Target, a DUF1330 domain-containing protein from Myxococcota: MRRMTIVRLVGLQVTDESSYAEYRRLMAPLLEREGGSFGVDVRVSEVLRPSGKRINRLFTLEFPDEAALDRFFGDEAYRAIREAHFAPAVVETHILGVLTATP

Starting binder: EEYIKLNKEQFIALIKYLLKLFKNGKIKKISKDVIELLEANAKALLKGKEAKKAVDLIEEIKENPDENTSKKYIKILEKILKELKKQ

Co-folded model of the target and the binder:
Amino acid sequence: MRRMTIVRLVGLQVTDESSYAEYRRLMAPLLEREGGSFGVDVRVSEVLRPSGKRINRLFTLEFPDEAALDRFFGDEAYRAIREAHFAPAVVETHILGVLTATP
Amino acid sequence: EEYIKLNKEQFIALIKYLLKLFKNGKIKKISKDVIELLEANAKALLKGKEAKKAVDLIEEIKENPDENTSKKYIKILEKILKELKKQ
């Protein structure tokens, strides 16, 4: 089976920085286990057009294939960490685009 | 028509990341939403005649996505990067 890299460009509105930092700390080994990684990872100060979207963090999240992405997000340990630390810290989550090895 | 505004350094970081992915063969295609984000920020951050050329190339990609290769993406991204660094 051929591996097909998938990258998501994600925007978040983070309102609790310490809870979000704990989320990132706890999720990191689970992400790494699936071969995932963050790429560009920046703070955003402004959205130029009125969109209803609030975004103050922008990052890319890279997986070696869709199966790895599915395992990561479907993992019970990850979902518990997300519920405990991500959900209270992040009021908006946006998938802004996808980058793939396949045309 | 919705997009996020990046400052110059943030946009440079995104461009460099995309270039790395295309040059390493990890990606061959980006979604229309990412193309639109590139266009919006190029329009906001680039100045002058070379900026117009970069934007025109992005518009061509938006209209003909299936005709684009990694080579075309690399060319456009490098042009945007070069122009941003002049400013």
């Amino acid at each position: 089976m051929r591996r097909m890299t998938i990258v998501r460009l994600v925007g978040l509105q983070v309102t609790d920085e310490s809870s979000y930092a704990e989320y990132r700390r706890l999720m990191a080994p689970l992400l790494e286990r699936e071969g995932g990684s963050f790429g560009v990872d920046v703070r955003v100060s402004e959205v130029l057009r009125p969109s209803g979207k609030r975004i103050n963090r922008l990052f890319t999240l890279e997986f070696p294939d869709e199966a790895a992405l599915d395992r990561f997000f479907g993992d019970e340990a990850y979902r518990a960490i997300r519920e405990a630390h991500f959900a209270p810290a992040v009021v908006e989550t946006h998938i802004l685009g996808v980058l793939t090895a396949t045309p | 028509e919705e997009y996020i505004k990046l400052n110059k350094e943030q946009f440079i970081a995104l461009i460099k990341y995309l270039l790395k992915l295309f040059k390493n063969g990890k990606i061959k295609k980006i979604s229309k939403d990412v193309i639109e984000l590139l266009e919006a920020n190029a329009k906001a951050l680039l100045k002058g005649k070379e900026a117009k050329k970069a934007v025109d190339l992005i518009e061509e990609i938006k209209e003909n996505p299936d005709e684009n290769t990694s080579k075309k993406y690399i060319k456009i991204l490098e042009k945007i990067l070069k122009e941003l660094k002049k400013q």

All structures and outcomes described here were computed predictions, and none was measured in a laboratory.

## Round 1: Position 33

The first substitution was D to A at position 33, in the binder's second helix, where the aspartate grazed target L96. The variant was predicted to bind about as tightly as the starting design, which remained the incumbent. Alanine brushed target L96 and G97, and the lost carboxylate had apparently contributed little.

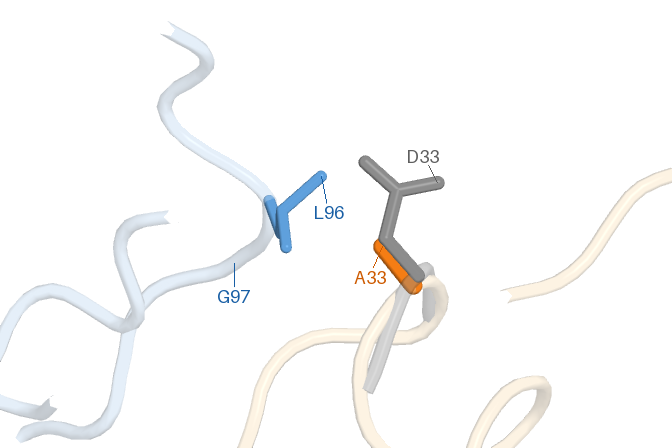
D to A at position 33 beside target L96 and G97, with the old side chain gray, the new one orange and target residues blue. The close-ups each come from a single predicted structure, whose polar contacts are dashed; the discussion ignores those that don't recur across predictions.

## Round 2: Positions 13 and 30

This round paired A to L at position 13 with I to L at position 30. Binder A13, in the first helix, skimmed target V40, while I30, in a strand, lay against target L99. With both leucines in place, predicted binding was weaker than for the incumbent. No reliable placement emerged, so crowding at 13 could not be distinguished from a poorer fit at 30.

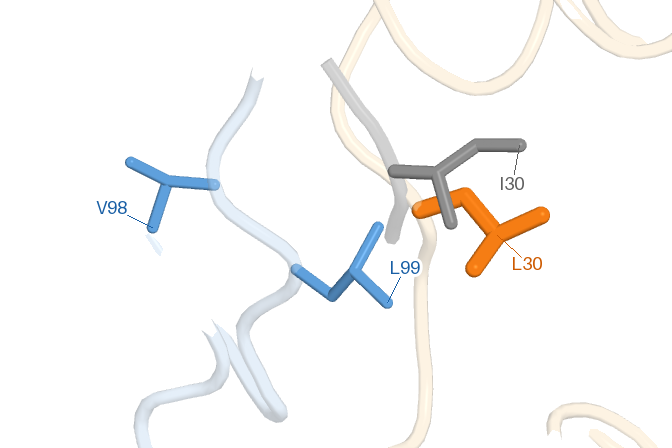
I to L at position 30, with target V98 and L99.

## Round 3: Position 3

The substitution was Y to Q at position 3, in the binder's opening loop, where the ring rested on target L48 and R49. The computed binding outlook was neutral, and the incumbent stayed. Glutamine lost R49 but kept L48 and formed a backbone hydrogen bond with it, while binder K5 gained a salt bridge to target E46. These gains may have offset the missing ring.

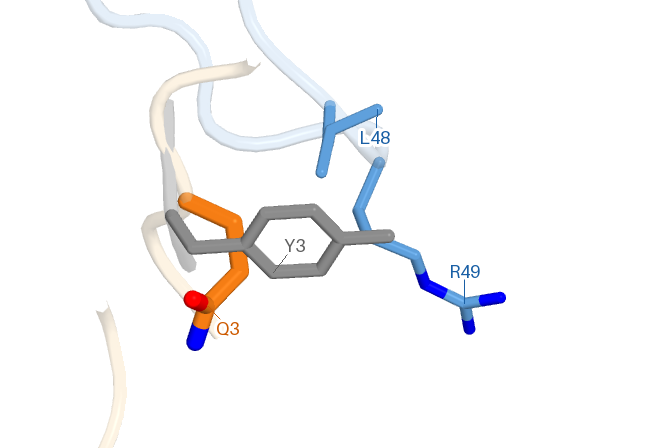
Y to Q at position 3, with target L48 and R49.

## Round 4: Positions 4 and 34

I to R at position 4 accompanied V to I at position 34. Binder I4 nestled against target I55 and L96, and V34, in the second helix, against target G97. The modelled complex was far weaker than the incumbent's and had no dependable geometry. A charge among aliphatic side chains was a plausible cause, although the extra bulk at 34 could also have interfered.

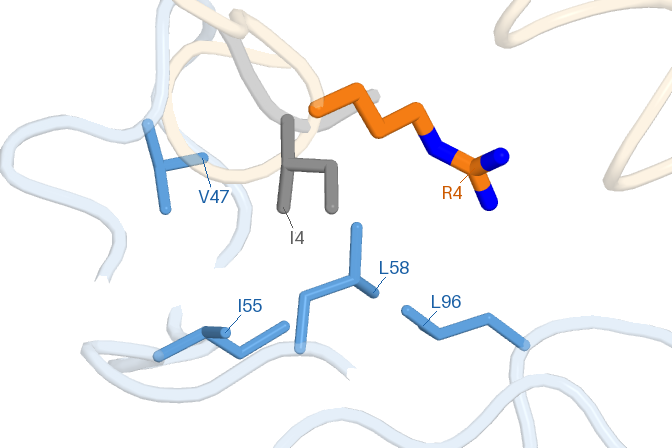
I to R at position 4, laid onto the earlier design's pose, with target V47, I55, L58 and L96.

## Round 5: Positions 1, 3 and 31

The substitutions were E to W at position 1, Y to W at position 3 and S to Y at position 31. Binder E1 grazed target R49, Y3 lay on L48 and R49, and S31 hydrogen-bonded to the backbone of target V98. With these aromatics in place, predicted binding fell steeply, and the binder could not be placed with confidence. Tyrosine may have been too large so near the target's backbone, but the tryptophans were equally untested alone.

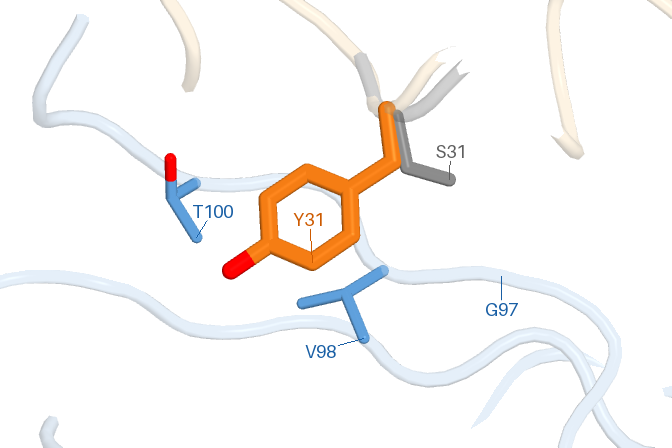
S to Y at position 31, laid onto the earlier design's pose, with target G97, V98 and T100.

## Round 6: Positions 1 and 4

E to Q at position 1 came with I to M at position 4. Binder E1 had only fleeting contact with target R49, whereas I4 sat against I55 and L96. The predicted outlook was negative, and the binding arrangement was uncertain. Methionine preserved hydrophobicity, so its longer, unbranched shape may have fitted poorly, though the lost charge at 1 could not be excluded.

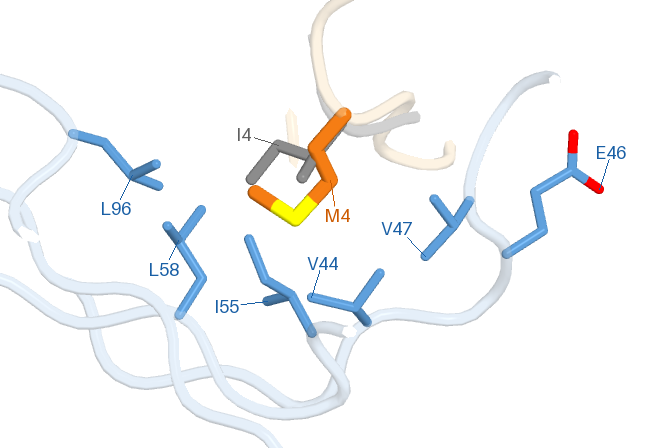
I to M at position 4, with target V44, E46, V47, I55, L58 and L96.

## Round 7: Positions 2, 3 and 17

This round combined E to R at position 2, Y to L at position 3 and Y to K at position 17. Binder E2 touched target S51 and formed a salt bridge with K53, and Y3 covered L48 and R49. Binder Y17, in the first helix, lay across target V7, G39, V40 and T60, hydrogen-bonding to T60 and E62.

The variant was predicted to bind far less tightly than the incumbent, and no credible complex appeared. Lysine could hardly reproduce a broad ring tipped with a hydroxyl, and arginine may have repelled target K53, but neither effect was isolated.

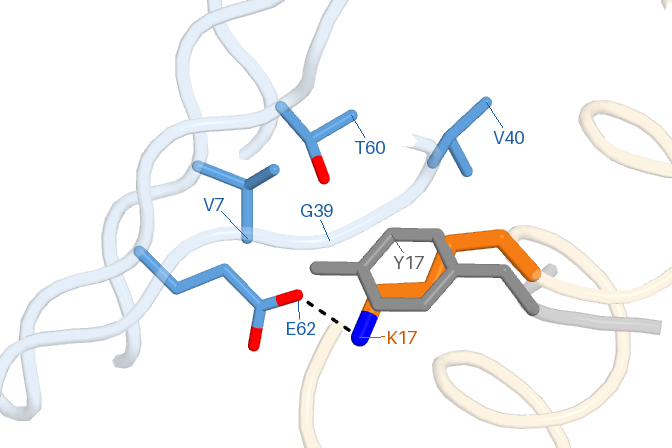
Y to K at position 17, with target V7, G39, V40, T60 and E62.

## Round 8: Positions 10, 27 and 57

The substitutions were Q to D at position 10, I to V at position 27 and L to I at position 57. Binder Q10 touched target V42 and hydrogen-bonded to the R43 backbone, I27 leaned on target L99 and T100, and L57, in the third helix, had no lasting target contact.

With these in place, predicted binding was stronger, and the variant became the incumbent. D10 kept V42 but lost the hydrogen bond, V27 kept its partners, and I57 stayed off the interface. Binder S31 also settled against target V98. Shorter side chains may have allowed closer seating, though the contacts offered no clear explanation.

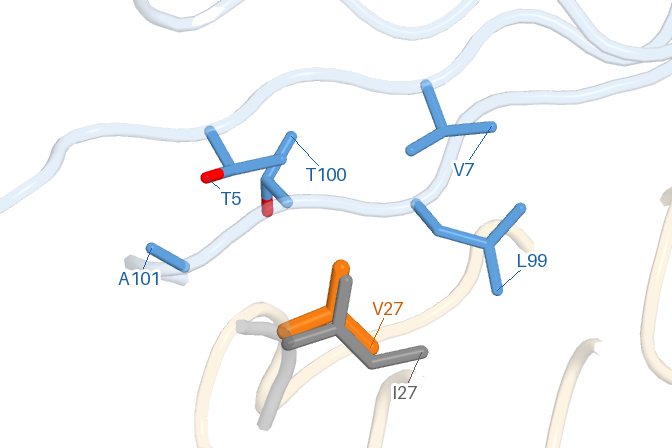
I to V at position 27, with target T5, V7, L99, T100 and A101.

## Round 9: Position 29

The substitution was K to R at position 29, where the binder's strand paired with the backbone of target T100 and the lysine touched P103. The computed outlook was positive, and arginine was carried forward. It retained those contacts and added target T102, while binder L6 reached target V44 and binder F22 reached L99. Since the charge was unchanged, the broader guanidinium group probably helped by covering more surface.

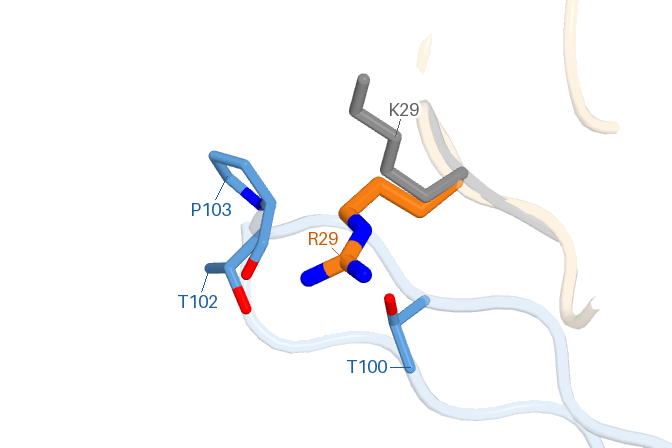
K to R at position 29, with target T100, T102 and P103.

## Round 10: Positions 4 and 13

I to V at position 4 was paired with A to E at position 13. Binder I4 contacted target I55 and L96, and A13 lay just within reach of V40. The modelled complex was far weaker than the incumbent's. Valine exchanged L96 for V44, glutamate still only grazed V40, and the new contacts of binder L6 and F22 disappeared. A carboxylate beside a nonpolar residue may have been costly, as may the smaller side chain at 4.

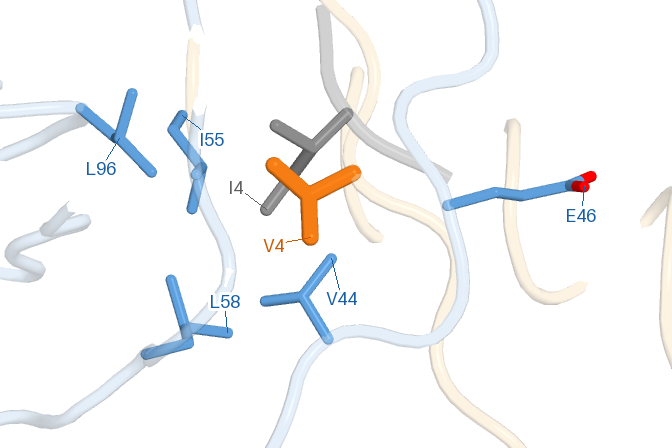
I to V at position 4, with target V44, E46, I55, L58 and L96.

## Round 11: Positions 28, 30 and 31

The substitutions were K to R at position 28, I to M at position 30 and S to D at position 31. Binder K28 paired with the backbone of target T100, I30 rested on L99, and S31 touched V98 and hydrogen-bonded to its backbone.

With the trio in place, predicted binding strengthened, giving a new incumbent. The old contacts survived, while R28 added packing and a hydrogen bond to the backbone of target A101, and D31 reached G97. Binder V34 gained target V98 and L99. The whole segment seemed to fit the target's strand more snugly, with no single substitution separable as the cause.

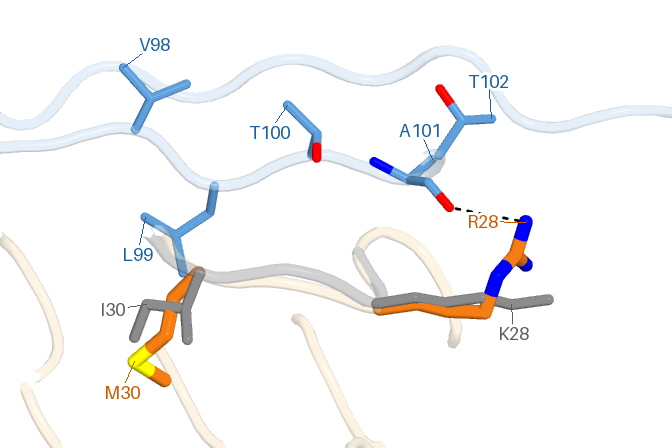
K to R at position 28 and I to M at position 30, with target V98, L99, T100, A101 and T102.

## Round 12: Positions 2 and 4

E to N at position 2 accompanied I to V at position 4. Binder E2 now lay against target K53, and I4 against V47, I55 and L96. The predicted outlook was neutral, and the incumbent stayed. Asparagine brushed target S51 and L96, while valine traded V47 for V44. Valine was thus tolerable here, which cast more suspicion on the glutamate in round 10.

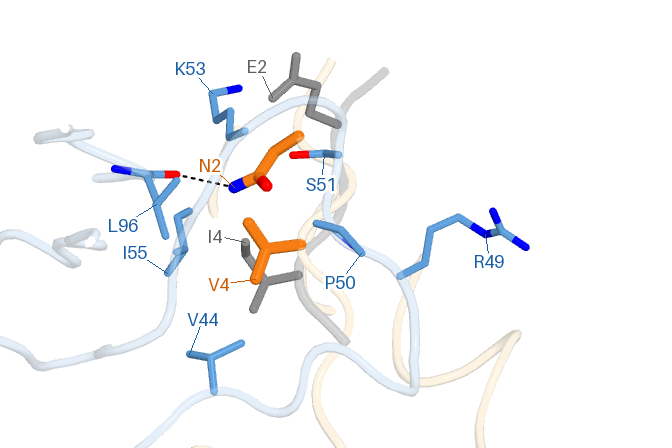
I to V at position 4 and E to N at position 2, with target V44, R49, P50, S51, K53, I55 and L96.

## Round 13: Positions 1, 4 and 26

This round combined E to L at position 1, I to V at position 4 and K to F at position 26. Binder E1 skimmed target R49 and P50, I4 contacted V47, I55 and L96, and K26, in a loop, formed a salt bridge with target E62.

The variant was predicted to bind far less tightly than the incumbent. Leucine found no stable partner, valine lost V47, and phenylalanine lay on target R3 with the salt bridge gone. Binder V34 also lost target L99. Given valine's earlier tolerance, removing the lysine was a likely contributor.

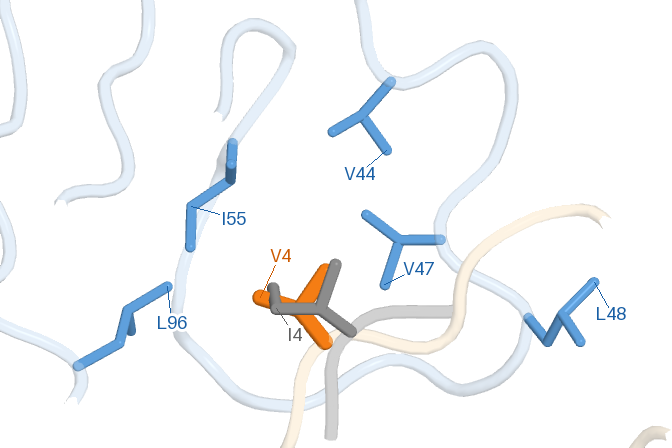
I to V at position 4, with target V44, V47, L48, I55 and L96.

## Round 14: Positions 10, 29 and 37

The substitutions were D to E at position 10, R to F at position 29 and L to I at position 37. Binder D10 touched target V42, R29 paired with T100 and lay on P103, and L37 grazed target L9. With these in place, predicted binding was weaker.

Glutamate left V42 to hydrogen-bond with the target S45 backbone. Phenylalanine kept the pairing and covered target A101, T102 and P103, and isoleucine brushed L9 and L96. Wider contact evidently did not suffice, perhaps because the V42 contact or the arginine's polarity mattered more.

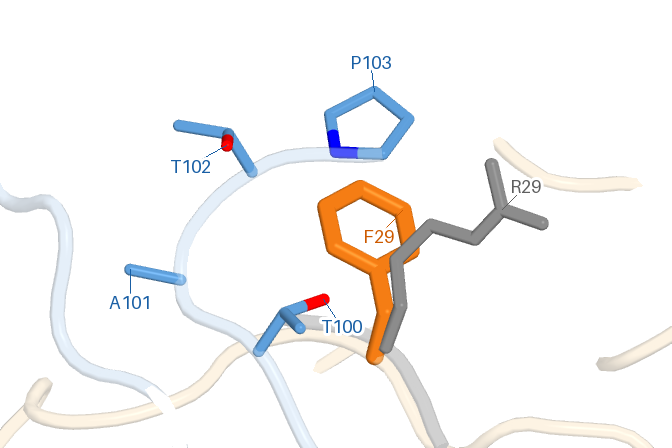
R to F at position 29, with target T100, A101, T102 and P103.

## Round 15: Position 26

The substitution was K to R at position 26, the binder's salt-bridge partner for target E62. The computed outlook was strongly negative, and lysine stayed. Arginine kept the bridge and added a backbone hydrogen bond with target T5, so the contacts did not explain the loss. Together with round 13, the result suggested that lysine's slender shape mattered, beyond any role of its charge.

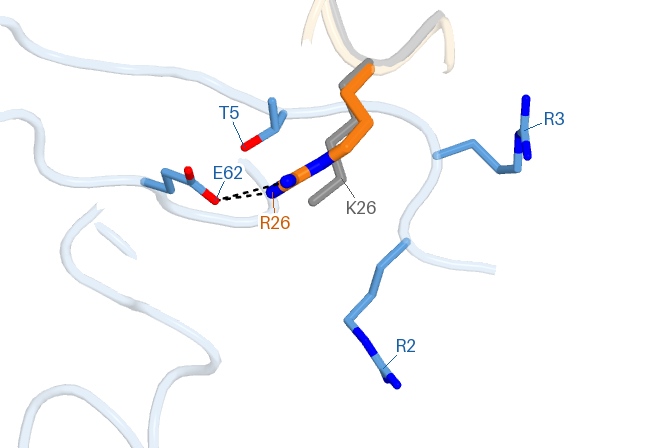
K to R at position 26, with target R2, R3, T5 and E62.

## Round 16: Positions 2 and 33

E to N at position 2 was paired with D to G at position 33. Binder E2 lay against target K53, and D33 grazed L96 and G97. The modelled complex was tighter than the incumbent's, and both substitutions were kept.

Asparagine settled on target L96 and hydrogen-bonded to its backbone, while glycine remained marginal. Binder I4 gained target V44, and binder K5 paired with the backbone of S45 and E46. Since N2 had brought no net gain in round 12, clearing the side chain at 33 may have helped the opening loop reseat.

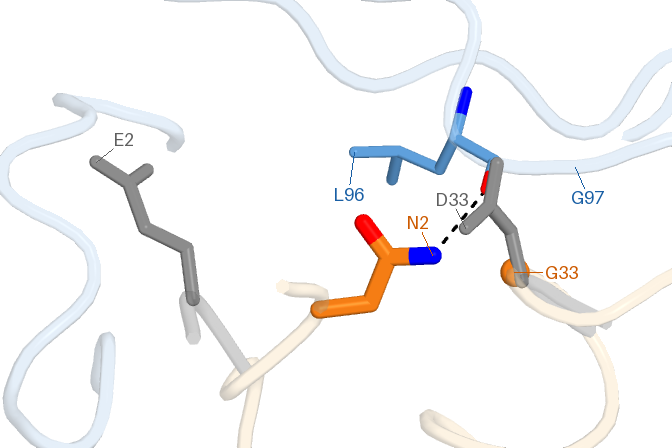
E to N at position 2 and D to G at position 33, the old binder laid onto the new pose, with target L96 and G97.

## Round 17: Positions 5, 10 and 33

The substitutions were K to N at position 5, D to Q at position 10 and G to I at position 33. Binder K5 paired with target S45 and E46 and lay on E46 and L48, D10 touched V42, and G33 skimmed L96 and G97. With these in place, predicted binding was far weaker.

Glutamine regained the hydrogen bond to target R43 and added V44, and isoleucine met L96. However, asparagine touched only V47, binder Y3 lost target L48, and binder L18 lost L99. Displacement of the opening loop probably outweighed the local gains, whichever substitution caused it.

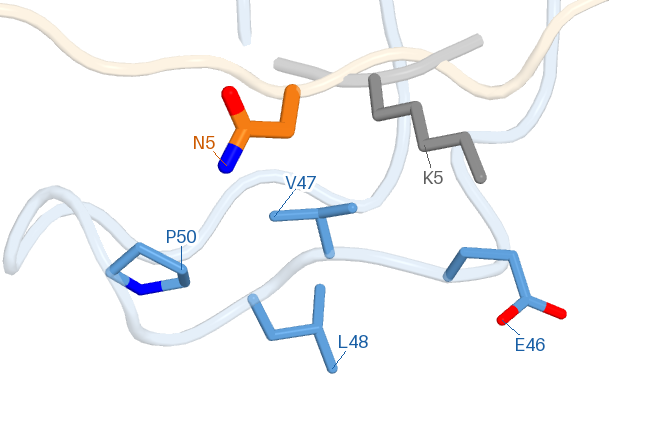
K to N at position 5, with target E46, V47, L48 and P50.

## Round 18: Positions 1 and 18

E to D at position 1 came with L to I at position 18. Binder E1 grazed target P50 and S51, and L18, in the first helix, rested on L99. The predicted outlook was positive, and both were retained.

Aspartate had no persistent contact, and isoleucine kept L99. Binder Y17 gained packing on target V7 but lost its hydrogen bond to T60, and binder F22 left L99. The helix may have repacked favorably, though the contacts left the cause unclear.

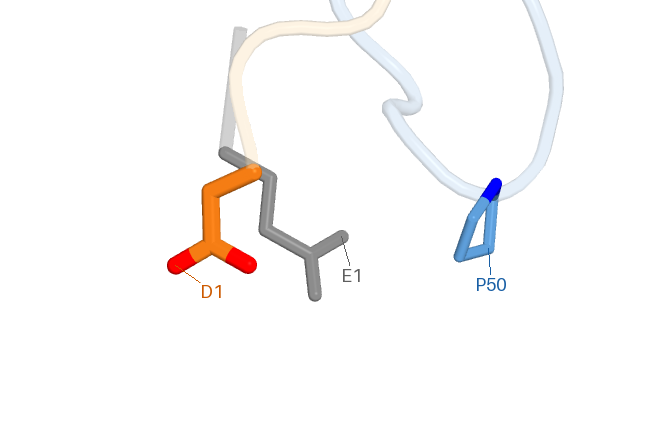
E to D at position 1, with target P50.

## The resulting design

The best design carried the substitutions of rounds 8, 9, 11, 16 and 18. It had a confidently modelled interface and was predicted to bind far better than the starting design.

Its sequence: DNYIKLNKEDFIALIKYILKLFKNGKVRRMDKGVIELLEANAKALLKGKEAKKAVDIIEEIKENPDENTSKKYIKILEKILKELKKQ

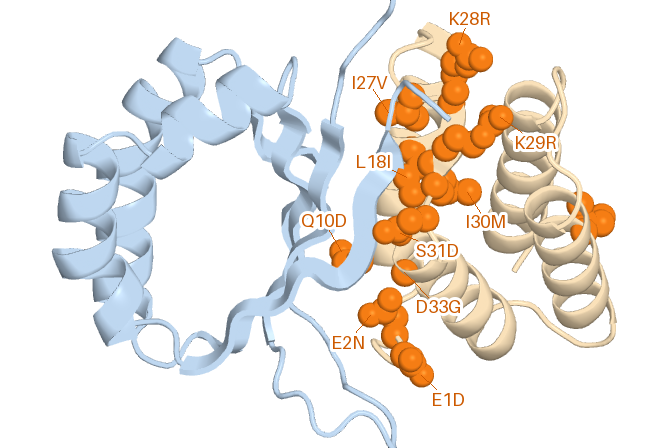
The whole final complex, with the target pale blue, the binder pale orange and side chains that differ from the start as orange spheres.

## What the target wanted

The predictions favored backbone pairing along two stretches of the target. Binder Y3 and K5 paired with target S45, E46 and L48, while binder R28, R29 and D31 paired with V98 and T100. Arginine suited position 29, and the glutamine tried at 3 showed that its ring was dispensable.

Hydrophobic side chains filled out the interface. A branched aliphatic residue at binder position 4, preferably isoleucine, met target V44, I55 and L96, and binder L6 met L58. Binder I18, V27, M30 and V34 surrounded target L99. Binder Y17 lay across target V7, G39, V40 and T60, and both it and K26 engaged target E62.

The models also favored short side chains at binder positions 10, 13 and 33, although that evidence came largely from combined substitutions. The clearest thing to avoid was replacing K26, even with arginine. More tentatively, the predictions argued against a charged or long residue at 4, a large ring at 31, and giving up K5 or Y17.